Researcher: The target is a tetratrico peptide repeat group 5 domain-containing protein from Kytococcus.

Target sequence: MEDEISAGWAGVDQADPTATIEYFRAWRDRDPGSGVLTFELASAYDWAGREQEAIPLYEQAIRSGLAADRDRQARIQLGSSLRNVGHPAEAAEVLRGAVADYPDSGAAVCFLALALAELGEGREATGRLITLVTERQVDDDVADYRRPLSAYAQELWAEGG

Starting minibinder: SDDDDDDDIVAFFLPVVEYSFDEDGDEEEFKAHLERVAEKNPKLERFYARNKKAIYEIISDLK

This is the structural model for those sequences.
């Protein structure tokens, strides 16, 4: 299975993404109950910029019970697709769940912040990003401001929420 | 969990947070800078291209 999945993605950066969609559609037609193949097909639509078609497939893959690593990816990618098609409220709902279940996922926090910004909840979005960057200490300038940044982030979103 | 893709996306927001402290920063020049950073990493280039509108909304909220 993993070799066949890798084959479907081979050269996708340099090839027509339609071929990758057709590849995983054919595989899924042979095993329509496979959550893994449904996730890969959703990802192929997503890569092609066809988020409307990816969304129901991500939802189906998640319902089928994906292993933790793929479940985390599917929720993040579903949230991103929902936001891209103009549903930031649904995206935020999905991404809050992903952050709750995968608290070490910085990507989930980043995509939640993007959805929140589109909802006009920029104070929470900014606070979450400052907290994430501060806790990871990815630069000396951020480290110098860690304490005031943490206080500022707490002020931007309600404590005890 | 921590993988390279996750770390790359988180690190992309470091210059965005730093920009919030640059009182003399030019927003248009900063956006051009982010585009150049994204172009050097294929994963970030795709992420940036697909999320640019929301990234710009965050940049506006930081100032």
């Amino acid at each position: 299975m993993e070799d066949e999945i890798s084959a479907g993605w081979a050269g996708v950066d340099q090839a027509d993404p339609t071929a990758t969609i057709e590849y995983f559609r054919a595989w899924r037609d042979r095993d329509p109950g496979s959550g893994v193949l449904t996730f890969e097909l959703a990802s192929a639509y997503d890569w092609a910029g066809r988020e409307q078609e990816a969304i129901p497939l991500y939802e189906q893959a998640i319902r089928s019970g994906l292993a933790a690593d793929r479940d985390r990816q599917a929720r993040i990618q579903l949230g991103s697709s929902l936001r891209n098609v103009g549903h930031p409220a649904e995206a935020a709902e999905v991404l809050r769940g992903a952050v709750a279940d995968y608290p070490d996922s910085g990507a989930a926090v980043c995509f939640l912040a993007l959805a929140l910004a589109e909802l006009g909840e920029g104070r929470e979005a900014t606070g979450r990003l400052i907290t994430l960057v501060t806790e990871r200490q990815v630069d000396d300038d951020v480290a110098d401001y860690r304490r005031p940044l943490s206080a500022y982030a707490q002020e931007l979103w309600a404590e005890g929420g | 969990s921590d993988d390279d893709d996750d770390d790359d996306i988180v690190a992309f927001f470091l210059p965005v947070v730093e920009y919030s402290f640059d009182e003399d920063g030019d927003e248009e020049e900063f956006k051009a800078h982010l585009e150049r950073v994204a172009e050097k990493n294929p994963k970030l280039e795709r992420f940036y291209a697909r999320n640019k509108k929301a990234i710009y909304e965050i940049i506006s909220d930081l100032k």

Modeller: All structures and binding outcomes here are computed, not measured in experiments.

Researcher: The first mutant changes the binder's Phe21 to Leu, in helix 1, where the ring rests against the target's Leu149. What happens?

Modeller: Predicted binding is stronger, making this the incumbent, the design on which the next mutant is built. The binder repositions, Leu21 finds no lasting partner, and binder Arg50 stops packing against target Asp46. These contacts don't explain the gain.

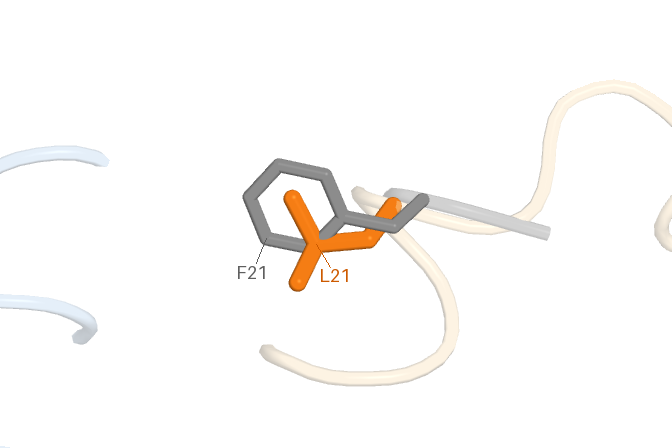
Phe21 to Leu, with the old binder overlaid on the new pose, old side chain gray and new orange; target residues, blue in close-ups, are too distant to appear. These views use one predicted model apiece and draw its polar contacts as dashes; the text counts only contacts that most of the models share.

Researcher: What about Arg46 to His with Glu57 to Lys, in helix 3? Arg46 touches the target's Trp47 and hydrogen-bonds to its backbone, while Glu57 lies against target Glu118.

Modeller: Predicted affinity increases, and both carry forward. The binder moves again, bringing Leu21 to target Leu149. His46 still touches Trp47, without the hydrogen bond, and Lys57 meets target Ala117 and Glu118. Removing an acid beside Glu118 plausibly helps, though neither substitution is tested alone.

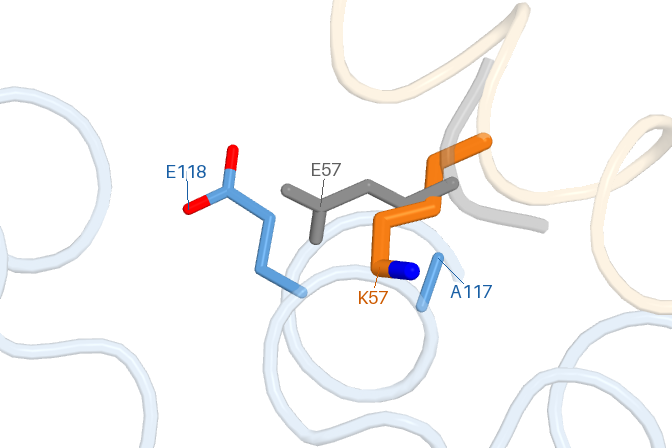
Glu57 to Lys, with target Ala117 and Glu118.

Researcher: And Phe13 to Leu with Leu21 to Phe? In helix 1, Phe13 covers the target's Cys110, Leu114 and Leu129, and Leu21 now reaches its Leu149 and Tyr152.

Modeller: The modelled interaction gets far weaker, with no reliable placement of the binder. The starting design accommodates Phe21, so I suspect the loss of Phe13's broad ring from that hydrophobic patch.

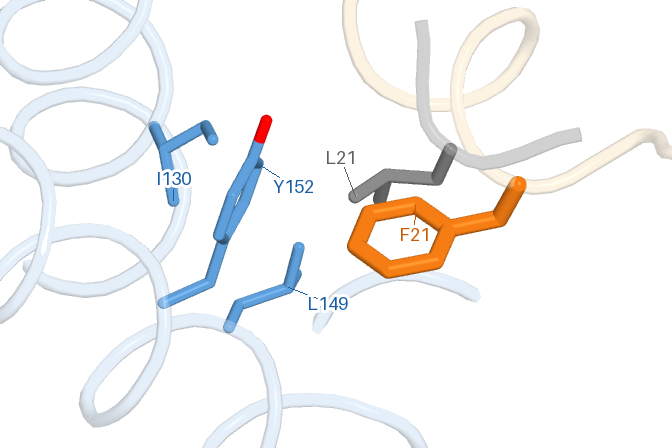
Leu21 to Phe, with target Ile130, Leu149 and Tyr152.

Researcher: How about Asp6 to Gly with Asp61 to Glu? Asp6, in helix 1, hydrogen-bonds to the target's backbone at Gly106 and Ala107. Asp61, in the tail, grazes its Ala117, Gly120 and Gly122.

Modeller: The pair is predicted to weaken binding. Glu61 gains a hydrogen bond to Gly122's backbone, but Gly6 only brushes Ala107. Glycine gives up aspartate's hydrogen bonds and may also loosen the helix.

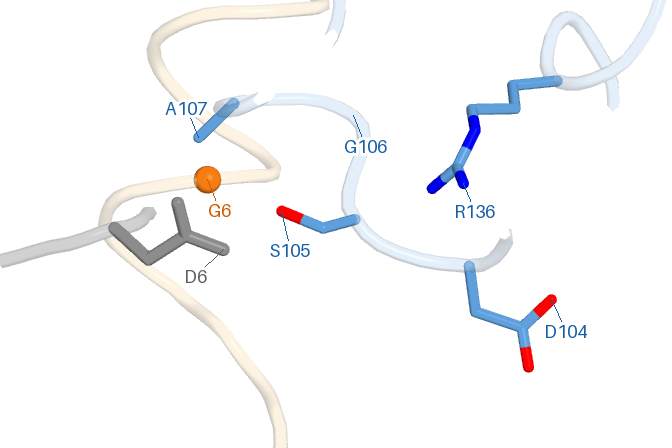
Asp6 to Gly, with target Gly106, Ala107 and Arg136.

Researcher: Take Leu14 to Ala with Arg50 to Lys. Leu14, in helix 1, contacts the target's Val138, Asp139 and Val142. Arg50, in helix 3, forms salt bridges with its Asp46 and Glu51.

Modeller: The modelled interaction gets stronger, giving a new incumbent. Lys50 preserves the salt bridges and a hydrogen bond to Asp46's backbone, while Ala14 only skims the target. Leucine's bulk seems dispensable there, but the source of the gain is unclear.

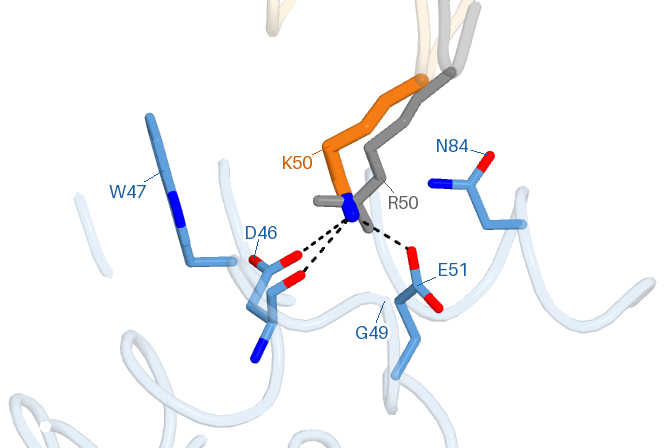
Arg50 to Lys, with target Asp46 and Glu51.

Researcher: What of Val10 to Met with Asp61 to Leu? Val10, in helix 1, nestles against the target's Gly106, Leu132 and Arg136, while Asp61 hardly reaches its Ala117 and Gly122.

Modeller: Predicted affinity decreases sharply. Met10 loses Gly106, although Leu61 touches Gly122 and binder Asp3 pairs with target Arg72. Methionine may be too long for valine's niche, but Leu61 could share the blame.

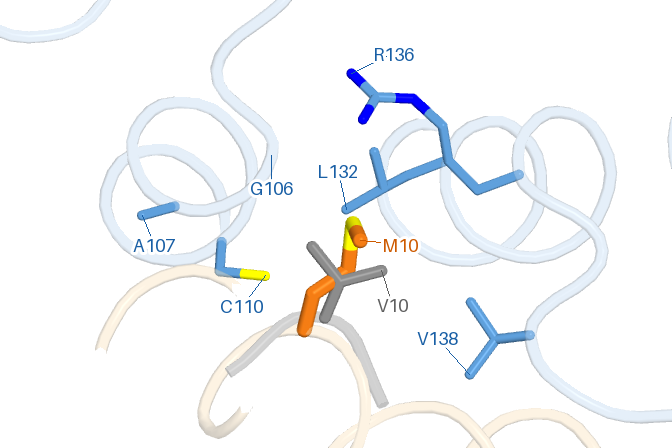
Val10 to Met, with target Gly106, Leu132 and Arg136.

Researcher: And Asp7 to Glu alone? This helix 1 residue only grazes the target's Arg136.

Modeller: Predicted binding is essentially unchanged, so the incumbent stays. Glu7 has no persistent contact, and binder Val17 picks up target Leu149. Position 7 seems peripheral in this pose.

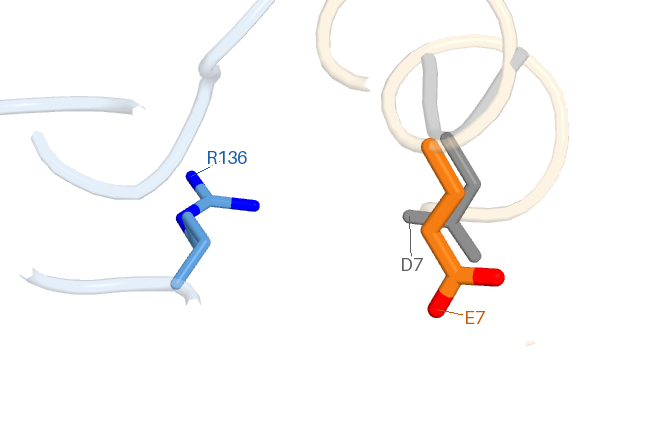
Asp7 to Glu, with target Arg136.

Researcher: What about Asp3 to Ser with Val10 to Glu, in helix 1? Asp3 has no regular partner, and Val10 still meets the target's Gly106, Leu132 and Arg136.

Modeller: They are predicted to impair binding severely. Ser3 stays unengaged, while Glu10 keeps Gly106 and Leu132 and forms a salt bridge with Arg136. That bridge may not repay the cost of stripping water from a charge beside Leu132.

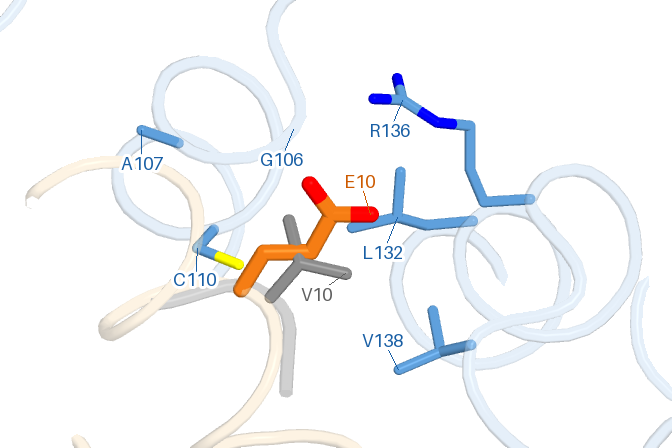
Val10 to Glu, with target Gly106, Leu132 and Arg136.

Researcher: Consider Asp6 to Lys with Ile58 to Met. Asp6 now has a salt bridge to target Arg136 alongside its backbone hydrogen bonds. Ile58, in helix 3, contacts the target's Leu114, Ala117 and Leu129.

Modeller: Predicted binding is weaker. Met58 adds target Ala113, and binder Asp3 pairs with target Arg72, but Lys6 retains only its touch on Ala107. A positive charge probably suits this arginine-flanked spot poorly.

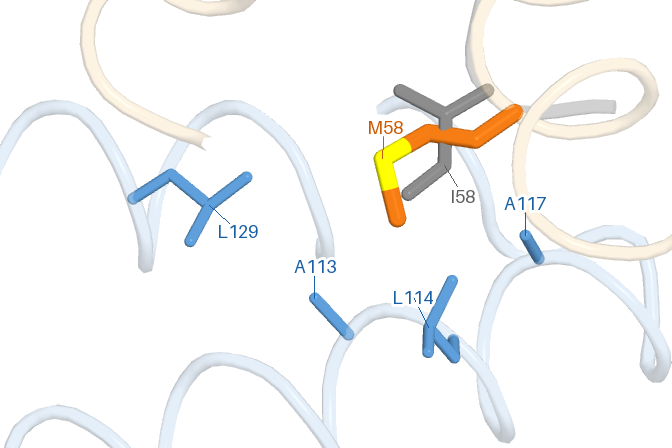
Ile58 to Met, with target Ala113, Leu114, Ala117 and Leu129.

Researcher: And Ser1 to Arg with Phe13 to Ile? The N-terminal serine's backbone hydrogen-bonds to target Gln73, and Phe13 spans the target's Cys110, Leu114 and Leu129.

Modeller: Predicted affinity decreases steeply. Arg1 keeps that bond and adds the target's Trp9 and Trp47, but Ile13 misses Leu114. As with leucine, a smaller side chain seems unable to stand in for the ring.

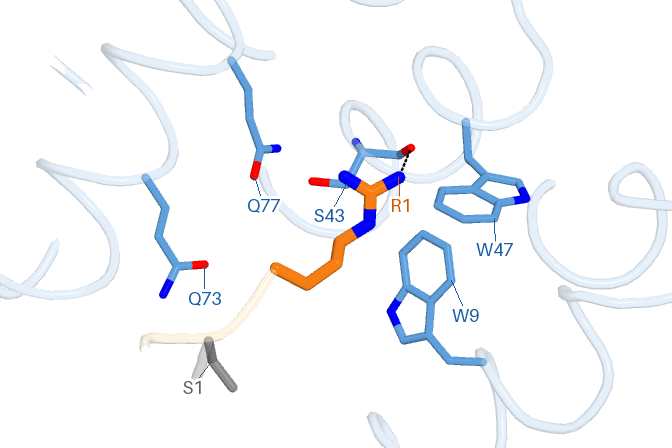
Ser1 to Arg, with the old binder overlaid on the new pose, beside target Trp9, Trp47 and Gln73.

Researcher: How does Asp6 to Glu with Ser20 to Leu fare? Asp6 engages the target's Gly106, Ala107 and Arg136, while Ser20, further along helix 1, brushes its Ile130.

Modeller: This mutant is predicted to improve binding and becomes the incumbent. Glu6 gives up the backbone hydrogen bonds, stays against Ala107 and switches its salt bridge to target Arg72, which binder Asp3 also joins. Leu20 settles against target Thr126. Elsewhere, binder Ile9 trades target Cys110 for Phe111, and Ile58 loses target Leu114. The longer acid or the added nonpolar contact could be responsible.

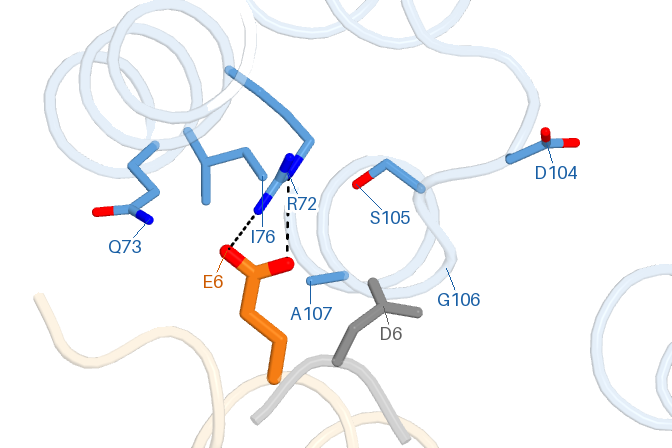
Asp6 to Glu, with target Arg72, Gly106 and Ala107.

Researcher: What about Ala54 to Met with Ile55 to Val, in helix 3? Ala54 lies against the target's Leu114 and Glu118, and Ile55 just reaches Leu114.

Modeller: Predicted binding is far weaker, and no trustworthy arrangement emerges. Methionine may crowd a close approach between helices, though trimming Ile55 could also unsettle the binder.

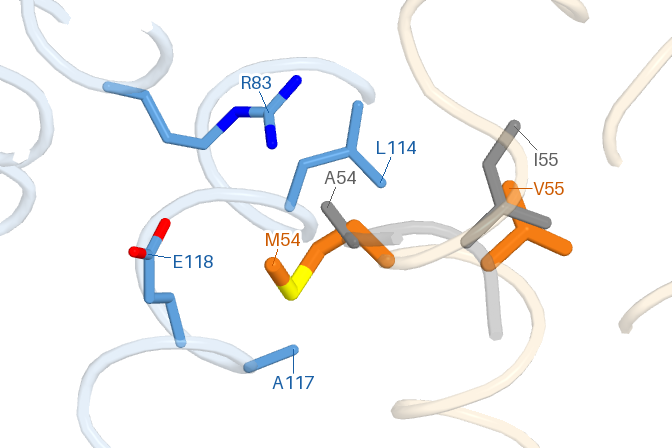
Ala54 to Met and Ile55 to Val, with target Arg83, Leu114 and Glu118.

Researcher: And Ala54 to Asn with Leu62 to His? Ala54 has those same neighbours, and Leu62, in the tail, touches the target's Arg123 and Thr126.

Modeller: The modelled interaction gets much weaker. Asn54 hydrogen-bonds to the target's Arg83, Glu118 and Leu114 backbone, but His62 loses Arg123 and binder Leu21 loses target Tyr152. The new bonds may not offset extra bulk at position 54 or poorer packing elsewhere.

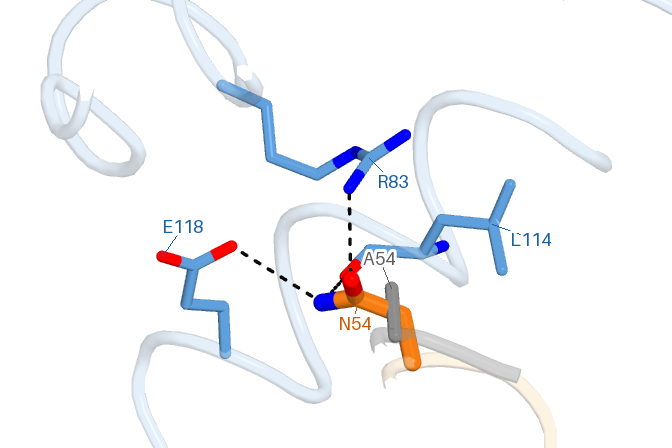
Ala54 to Asn, with target Arg83, Leu114 and Glu118.

Researcher: Take Ile59 to Leu with Asp61 to Ser. Ile59, in helix 3, has no sustained target partner, and Asp61 skims target Ala117.

Modeller: Together they are predicted to strengthen binding, so both join the incumbent. Leu59 remains off the interface, Ser61 sits against target Gly122, and binder Ile58 regains target Leu114. Glutamate and leucine also reach Gly122 in losing mutants, so serine's small size may matter more than that contact, or Leu59 may help indirectly.

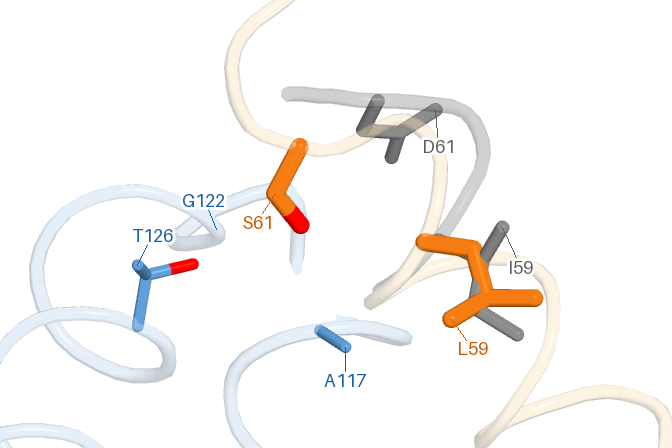
Asp61 to Ser and Ile59 to Leu, with target Ala117, Gly122 and Thr126.

Researcher: What of Ala14 to Asn with Val17 to Thr, in helix 1? Ala14 grazes the target's Val133 and Asp139, and Val17 contacts its Leu129, Ile130 and Val133.

Modeller: Predicted affinity decreases. Asn14 remains marginal, Thr17 loses Leu129, and binder Val10 loses target Leu132, though Leu62 regains target Arg123. Threonine has valine's shape, but its hydroxyl is probably unwelcome on this greasy surface.

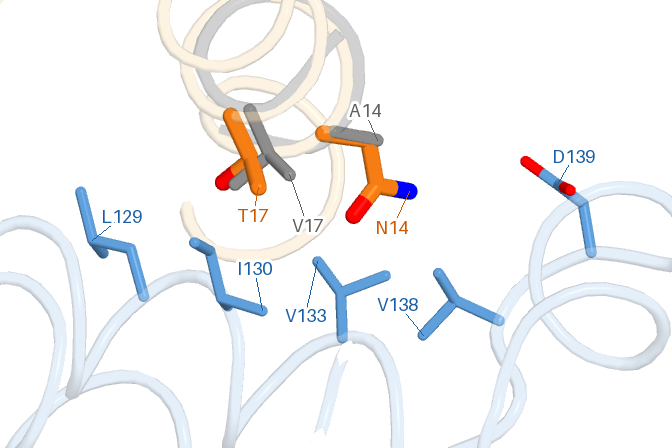
Val17 to Thr and Ala14 to Asn, with target Leu129, Ile130 and Val133.

Researcher: And Asn51 to Lys with Ala54 to Asp, in helix 3? Asn51 hydrogen-bonds to target Arg83 and touches target Leu114. Ala54 meets both, plus target Glu118.

Modeller: Predicted binding is much weaker, with no dependable docking. Lys51 would bring a positive charge near Arg83, and Asp54 a negative one near Glu118, so either could be at fault.

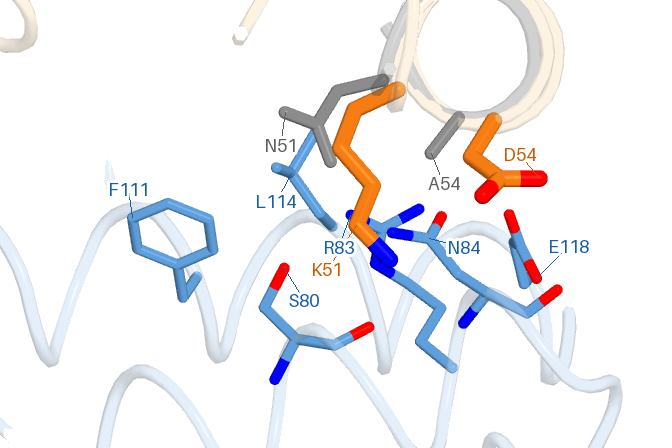
Asn51 to Lys and Ala54 to Asp, overlaid on the earlier design's pose, with target Arg83, Leu114 and Glu118.

Researcher: Which design is best overall?

Modeller: The incumbent carrying Glu6, Ala14, Leu20, Leu21, His46, Lys50, Lys57, Leu59 and Ser61. Its predicted binding is far stronger than the starting design's, and its interface is confidently modelled.

Final sequence: SDDDDEDDIVAFFAPVVEYLLDEDGDEEEFKAHLERVAEKNPKLEHFYAKNKKAIYKILSSLK

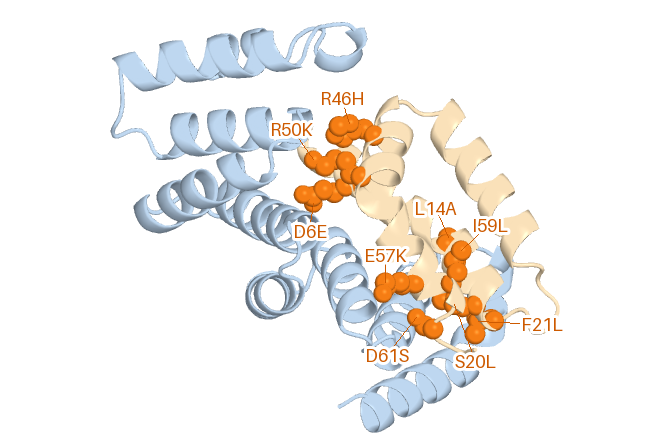
The final complex, target pale blue and binder pale orange, with side chains that differ from the start as orange spheres.

Researcher: What does this target want from a binder?

Modeller: The predictions favor a nonpolar core from helices 1 and 3: aromatic Phe13 over the target's Cys110, Leu114 and Leu129, compact Val10 and Val17 by its Leu132 and Val133, and Phe47 and Ile58 around its Leu114. Binder Leu20 and Leu21 extend this to target Thr126, Leu149 and Tyr152.

Around that core, they favor an acid at binder position 6 for target Arg72, a base at 50 for target Asp46 and Glu51, Asn51 for target Arg83, Lys57 beside target Glu118, and small residues at 14, 54 and 61.

Most substitutions come in pairs, so individual lessons are inferences. Still, the predictions argue against shrinking Phe13, enlarging Ala54, lengthening or charging Val10, making Val17 polar, or removing the acid at position 6. A new hydrogen bond or salt bridge is no guarantee of stronger predicted binding.